Biochemist: The target is the Pathogenicity locus protein from unclassified Methanomassiliicoccales, possibly one domain of it: MLPTMEQDERESALKELRTIPIVGEKVAEPLYMLGIRSVKELIGRSPEDMYGELRTMKGYYVEPCILNQLKVAVSMAAKMK
The starting template is a nanobody, a single-domain antibody: QVQLVESGGGSVQAGGSLRLSCAASGTTSSIILMGWFRQAPGKEREGVAALFVGDGGTYYADSVKGRFTVSLDNAKNTVYLQMNSLKPEDTALYYCAAYVEDSDDESPHLIDEYWGQGTQVTVSA

Folding the sequences together gives this model.
Amino acid sequence: MLPTMEQDERESALKELRTIPIVGEKVAEPLYMLGIRSVKELIGRSPEDMYGELRTMKGYYVEPCILNQLKVAVSMAAKMK
Amino acid sequence: QVQLVESGGGSVQAGGSLRLSCAASGTTSSIILMGWFRQAPGKEREGVAALFVGDGGTYYADSVKGRFTVSLDNAKNTVYLQMNSLKPEDTALYYCAAYVEDSDDESPHLIDEYWGQGTQVTVSA
């Protein structure tokens, strides 16, 4: 039961993050690893700082293209309600 | 400022092909994404396909994967949308968009959006 509740919370957050236009499928998991659980939490974040933080994570390979996708994600989050 | 001019729309029967072009002009050096959106009557505008300048990453909506291809000619600042195996459901006004990064140091980094006027694609059964 406990793993199921935690899995449901994770899947709910990822589902919302995937709604970000254009980039959602690519950025949802990196954003979740940064502790972001909703699109609103992206507003005002620095794409460069987020990218830098991802690169410090053990066992996680950060694709080179992610920085520009984070830039788009932050911009689109500010326009979503 | 960036100006976008779409071309290549028209009428075609189901199963046919069209190629859309979108030429960007003006201050194009900070464009990070160019792409295609479409809007059918009574529906919300939806993303169709997009290409990240520089790293070449692409996006395709599930409804067009395998049928549409986005590409970029950097020398001409022109993005293309090759549309194959067209269906009546693809009928819409197709818009080109460019997302341009403002590179100042301010904390909220906004991306400026520029849109073309649209080109009509009509697919008959």
Both chains are numbered sequentially, so these are not standard antibody numbers. Where does the nanobody sit?

Structural biologist: In the model, it sits mainly on target helix residues Asn68, Gln69, Lys71, Val72, Ser75, Met76 and Lys79, plus loops around Ile22 and Gly44 to Ser46. Binder Phe52 and Tyr59 in CDR2 cover Val72 and Ile22, while Glu101 and Glu113 in CDR3 pair with Lys71 and Lys79. All structures and binding effects discussed here are computed scores and models, not laboratory measurements.

Biochemist: Start in CDR2 with F52M + D55M. Phe52 packs against target Val23, Asn68, Gln69 and Val72, and Asp55 against Cys65. Gain, loss or no change?

Structural biologist: A predicted loss, so the template stays. Met52 keeps only Asn68 and Gln69, while Met55 still meets Cys65. The whole pose shifts, with binder Phe37 trading Ile22 for Pro21. Flexible Met probably replaces the flat Phe ring poorly, though the two changes aren't separated.

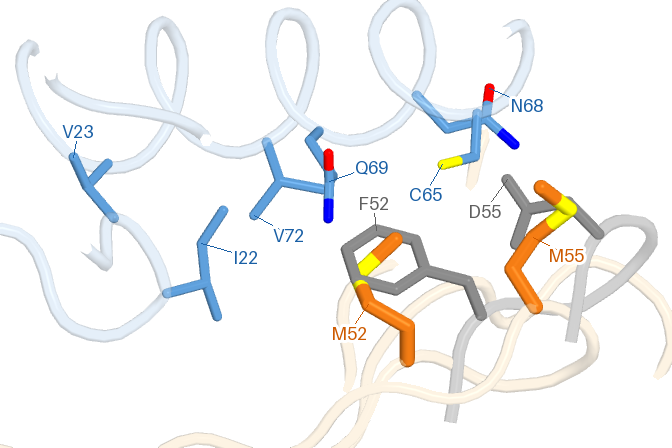
F52M and D55M near target Ile22, Val23, Cys65, Asn68, Gln69 and Val72, with the old side chains gray, the new ones orange and the target blue. These views use one predicted model apiece and draw its polar contacts as dashes; the text goes by what most predictions agree on, which may be fewer bonds.

Biochemist: Now CDR3, with E101D + H109N. Glu101 forms a salt bridge with target Lys71 but lies near the like-charged Glu48; His109 only grazes Pro47 and Glu48. Suppose both changes were introduced. What would happen to binding?

Structural biologist: It would likely improve, by prediction, and both changes enter the template. Asp101 keeps the Lys71 salt bridge, and Asn109 now packs against Pro47. That added contact may help, but nothing here isolates it from E101D.

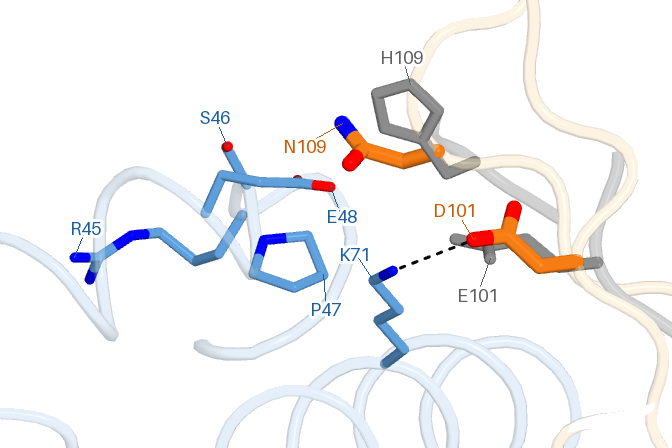
E101D and H109N near target Arg45, Ser46, Pro47, Glu48 and Lys71.

Biochemist: Next, D55R + N109S. Asp55 has only a marginal contact with target Cys65, and Asn109 packs on Pro47. What consequence does the pair have for binding?

Structural biologist: Binding is predicted to become weaker, so neither is kept. Arg55 makes no more of Cys65 than Asp55 did. Ser109 gains a hydrogen bond to Glu48 but loses Pro47, perhaps because its side chain is shorter.

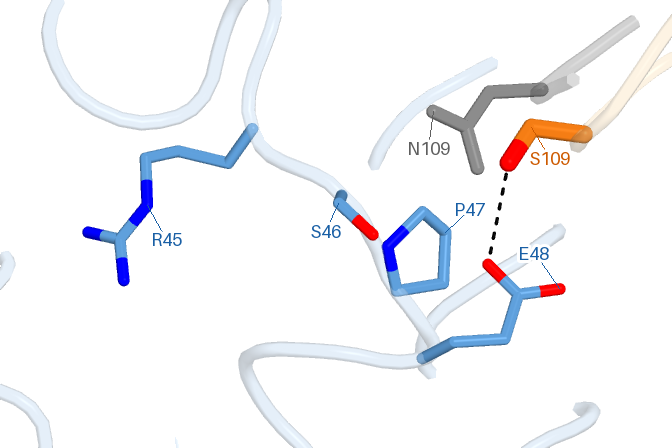
N109S near target Arg45, Ser46, Pro47 and Glu48.

Biochemist: Consider G56L + D101G + I111Y. Gly56 has no steady target contact, Asp101 holds the salt bridge to Lys71, and Ile111 packs on Lys71 and Ser75. Could this variant boost affinity?

Structural biologist: No, it is predicted to reduce it severely, and the template stands. The model finds no reliable placement, so there are no new contacts to interpret. One likely contributor is Gly101, which has no side chain to pair with Lys71.

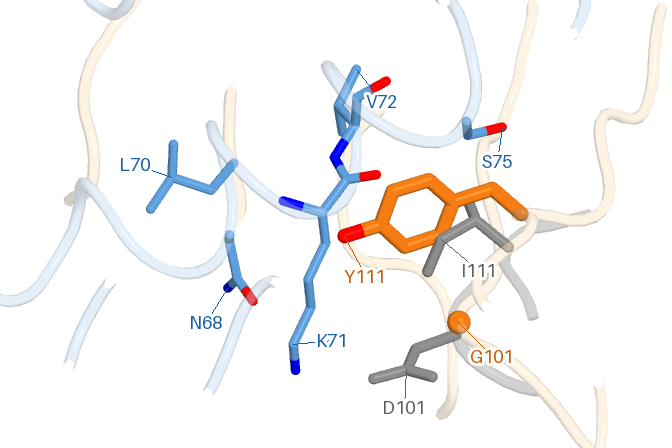
D101G and I111Y, with the variant laid onto the earlier pose, near target Asn68, Leu70, Lys71, Val72 and Ser75.

Biochemist: Then I32V + F52Y + Y59H. Ile32, in CDR1, packs on target Asn68, Lys71 and Val72; Phe52 on Val23, Asn68, Gln69 and Val72; Tyr59 on Ile22. How would this variant fare against the template?

Structural biologist: Likely much worse, according to the prediction, so all three are dropped. Again no trustworthy pose emerges. His59 is smaller and more polar than Tyr, which may suit Ile22 less well, but the blame can't be divided among the three.

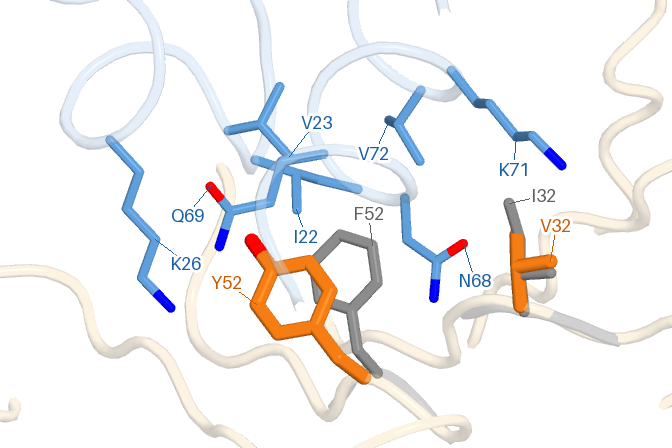
I32V and F52Y, with target Ile22, Val23, Lys26, Asn68, Gln69, Lys71 and Val72.

Biochemist: What about V53P + Y99F? Val53, in CDR2, has no steady target contact, while Tyr99, in CDR3, packs on Met76. Does the binder bind better with them?

Structural biologist: Yes, better by prediction, and both join the template. Pro53 still touches nothing steadily. Phe99 packs on Val72 as well as Met76, and Tyr59 adds Val23 and Gly24, although Phe52 loses Val23 and Ile111 loses Lys71. Losing the polar hydroxyl plausibly suits Phe99's nonpolar neighbors; what Pro53 contributes is unclear.

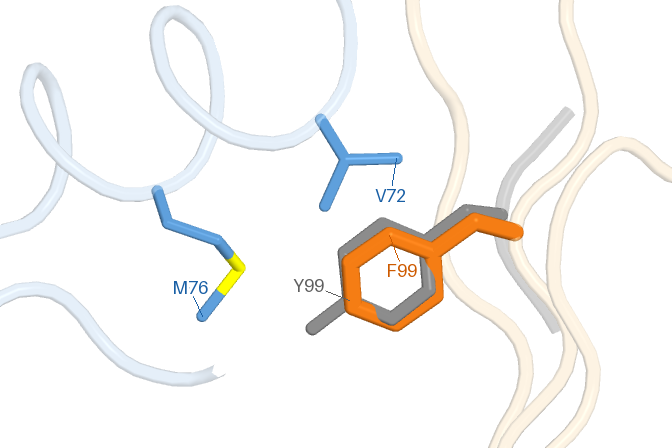
Y99F near target Val72 and Met76.

Biochemist: Try F52M + F99D. Phe52 now packs on target Ile22, Asn68, Gln69 and Val72, and Phe99 on Val72 and Met76. Gain, loss or no change?

Structural biologist: A predicted loss; the template is unchanged. Asp99 gains a hydrogen bond to Ser75 and a salt bridge with Lys79, but Met52 retains only Val72, and the pose differs. The new polar contacts apparently don't repay the lost nonpolar packing.

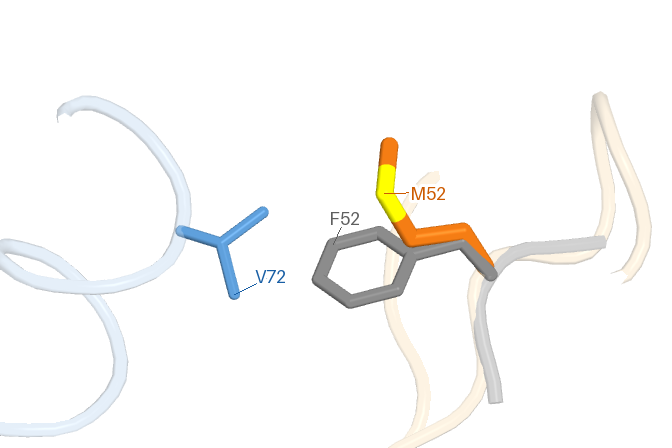
F52M beside target Val72, with the old binder laid onto the new pose.

Biochemist: Suppose A50L + Y59E were introduced. Ala50 packs on target Ile22, and Tyr59 on Ile22, Val23 and Gly24. What would happen to binding?

Structural biologist: The prediction is that it would weaken, so both are rejected. Leu50 keeps Ile22, but Glu59 only skims Gly24, Glu25 and Lys26. The pose shifts: Phe37 gains Pro21 and Ile111 gains Lys71, while Phe52 loses Val72. A charged Glu is probably a poor stand-in for Tyr's ring beside Ile22 and Val23.

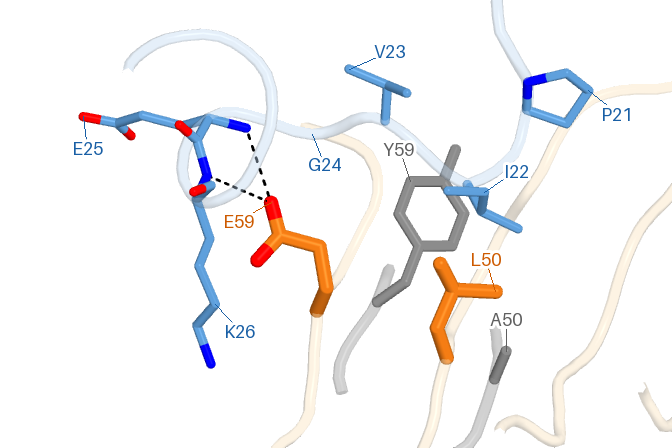
A50L and Y59E near target Pro21, Ile22, Val23, Gly24, Glu25 and Lys26.

Biochemist: Now I32V + F52Q + Y59L. The old side chains cover Asn68, Lys71 and Val72 from position 32; Ile22, Asn68, Gln69 and Val72 from 52; and Ile22, Val23 and Gly24 from 59. What consequence does this have for binding?

Structural biologist: Binding is predicted to become weaker, and the template stays put. Gln52 packs on Cys65 and hydrogen-bonds to its backbone and to Gln69. Leu59 reaches Ile22, Lys26, Val27 and Gln69, but Val32 keeps only Asn68 and Ala50 loses Ile22. Polar Gln52 may not make up for Phe52's lost packing on Ile22 and Val72.

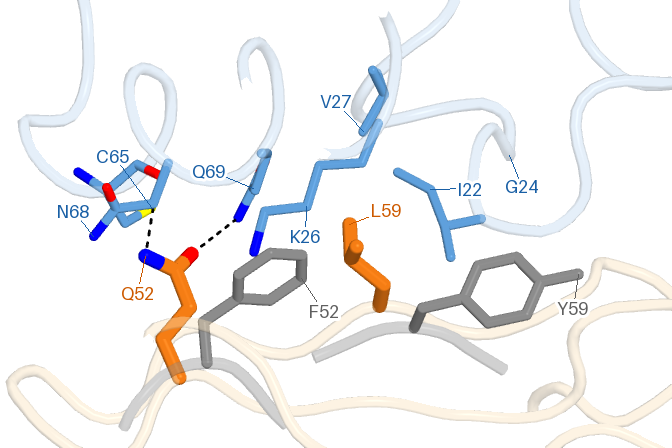
F52Q and Y59L near target Ile22, Gly24, Lys26, Val27, Cys65, Asn68 and Gln69.

Biochemist: Could I32V + I111L + E113D boost affinity? Ile32 packs on target Asn68, Lys71 and Val72, Ile111 on Ser75, and Glu113 has a salt bridge with Lys79.

Structural biologist: No, it is predicted to stay about level, so nothing is carried forward. Leu111 packs on Lys71, Val72 and Ser75, and its backbone hydrogen-bonds to Ser75. Asp113 keeps the Lys79 salt bridge. However, the smaller Val32 retains only Asn68, and Tyr59 loses Val23 and Gly24. Gains and losses may cancel.

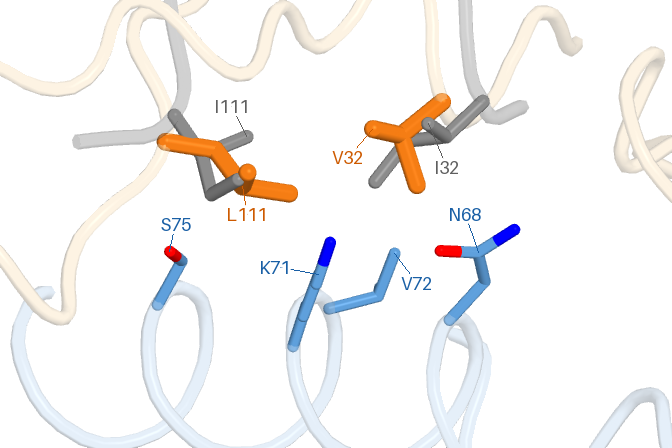
I32V and I111L near target Asn68, Lys71, Val72 and Ser75.

Biochemist: Were the binder to carry F52R + N109H, how would it fare against the template? Phe52 packs on target Ile22, Asn68, Gln69 and Val72, and Asn109 on Pro47.

Structural biologist: Likely far worse, as modelled, and both are discarded. No dependable pose is left to read. Arg52 would put a positive charge where Phe met nonpolar Ile22 and Val72, a plausible problem, though N109H may contribute.

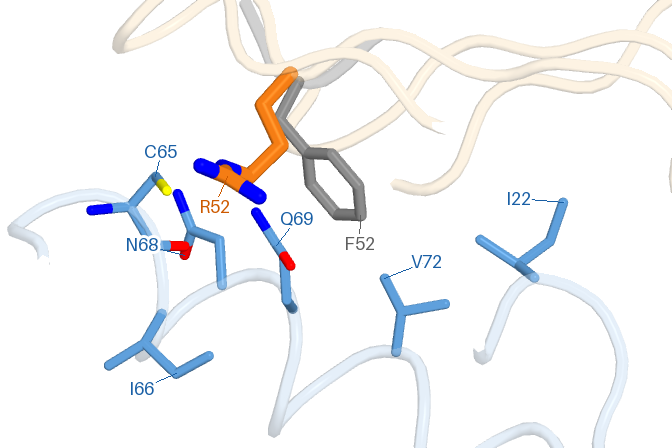
F52R, with the variant laid onto the earlier pose, near target Ile22, Cys65, Ile66, Asn68, Gln69 and Val72.

Biochemist: Does the binder bind better with I32H + Y59R? Ile32 packs on Asn68, Lys71 and Val72 of the target, and Tyr59 on Ile22, Val23 and Gly24.

Structural biologist: No, much worse by prediction; the template remains. The contacts can't be read, because the model has no reliable pose. Both changes put more polar side chains at spots that include nonpolar target residues, which may be part of the trouble.

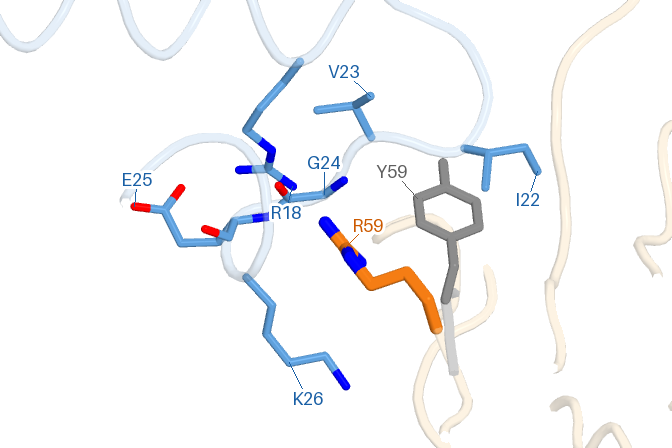
Y59R, with the variant laid onto the earlier pose, near target Arg18, Ile22, Val23, Gly24, Glu25 and Lys26.

Biochemist: And I32Y + D55R + Y59L? Ile32 and Tyr59 have the contacts just described, and Asp55 packs on target Cys65. Gain, loss or no change?

Structural biologist: A large predicted loss, so none is adopted. Once more the placement is too uncertain to interpret. Tyr32 is much bulkier than Ile and may not fit the same space, but the three changes can't be told apart.

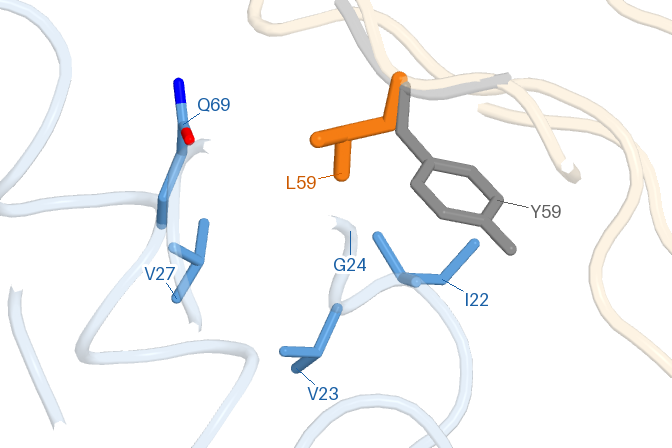
Y59L, with the variant laid onto the earlier pose, near target Ile22, Val23, Gly24, Val27 and Gln69.

Biochemist: Suppose Y59W + E113L were introduced. Tyr59 packs on target Ile22, Val23 and Gly24; Glu113 packs on Lys79 and forms a salt bridge with it. What would happen to binding?

Structural biologist: It would probably weaken, on the model's estimate, and the template holds. Trp59 packs on Pro21 and Ile22 but loses Val23 and Gly24. Phe99 gains Ser75 and Ile111 gains Lys71. Leu113 still touches Lys79 but, being uncharged, can't form the salt bridge, a likely cost.

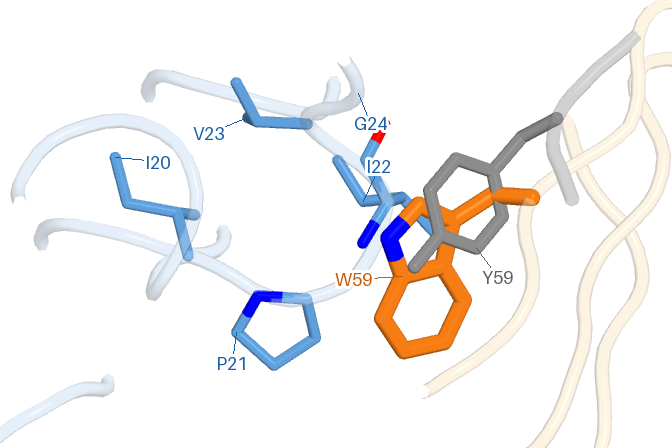
Y59W near target Ile20, Pro21, Ile22, Val23 and Gly24.

Biochemist: What consequence does F99L + E113K have for binding? Phe99 packs on target Val72 and Met76, and Glu113 pairs with Lys79.

Structural biologist: Binding is predicted to become weaker, so both are left out. Leu99 keeps Val72 but loses Met76. Lys113 only brushes Ser75, Lys79 and Met80. Putting Lys near Lys79 replaces attraction with repulsion, which probably hurts.

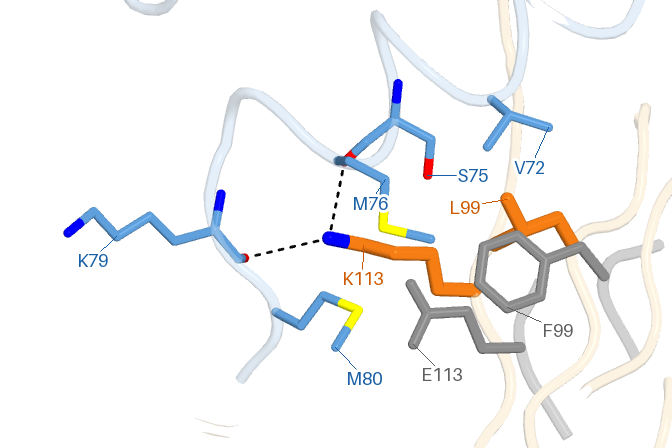
F99L and E113K near target Val72, Ser75, Met76, Lys79 and Met80.

Biochemist: Could G57S + I111L + E113D boost affinity? Gly57, in CDR2, barely meets target Cys65 and Gln69; Ile111 packs on Ser75; Glu113 pairs with Lys79.

Structural biologist: Yes, it is predicted to, and all three enter the template. Leu111 packs on Lys71, Val72 and Ser75, with a backbone hydrogen bond to Ser75, and Asp113 keeps its salt bridge. Ser57 merely grazes Gln69. Phe52 regains Val23, though Ile32 loses Val72. Leu111's broader packing may help, but I111L + E113D came out level alongside I32V, so the partner change matters too.

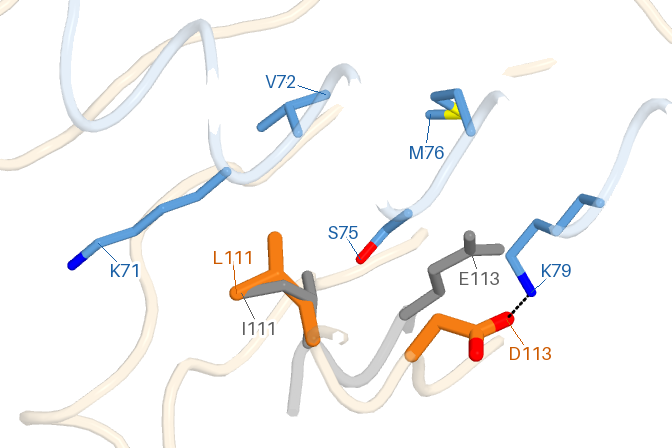
I111L and E113D near target Lys71, Val72, Ser75, Met76 and Lys79.

Biochemist: Which design is best overall?

Structural biologist: This last template, predicted to be far better than the start. It carries E101D, H109N, V53P, Y99F, G57S, I111L and E113D: QVQLVESGGGSVQAGGSLRLSCAASGTTSSIILMGWFRQAPGKEREGVAALFPGDGSTYYADSVKGRFTVSLDNAKNTVYLQMNSLKPEDTALYYCAAFVDDSDDESPNLLDDYWGQGTQVTVSA

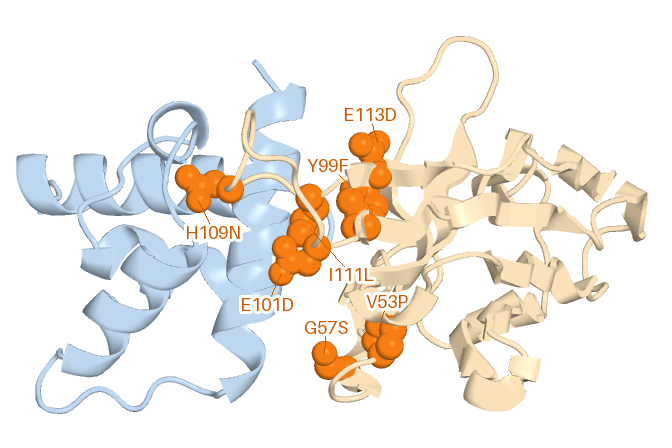
The whole final complex, with the target pale blue, the binder pale orange and the side chains that differ from the start shown as orange spheres.

Biochemist: So what does this target want from a binder?

Structural biologist: The predictions favor nonpolar and aromatic packing framed by negative charge. Phe52 covers Val23, Asn68, Gln69 and Val72, and variants with Met, Tyr, Gln or Arg there all lose. Tyr59 packs on Ile22, and His, Glu, Leu, Arg and Trp all appear in losing variants. At position 99, Phe on Met76 is favored over Asp or Leu.

Ile32 suits Asn68 and Lys71. His and Tyr appear only in heavy losses there, while Val at best breaks even. Leu111 is a good partner for Lys71, Val72 and Ser75.

Biochemist: And the charged and polar positions?

Structural biologist: Keep an acid at 101 for Lys71 and at 113 for Lys79. Gly101, Leu113 and Lys113 all occur in losing variants. Asn109 suits the Gly44 to Pro47 loop, where it hydrogen-bonds to the backbone of Gly44 and Arg45 in the final model; Ser and His fare worse there.

Avoid polar or charged replacements at 52 and 59, and positive charge near Lys79. New polar contacts don't reliably repay lost packing. Hold all this with some doubt: every variant combined changes, so no single one is proven responsible, and the contacts don't explain what Pro53 or Ser57 adds.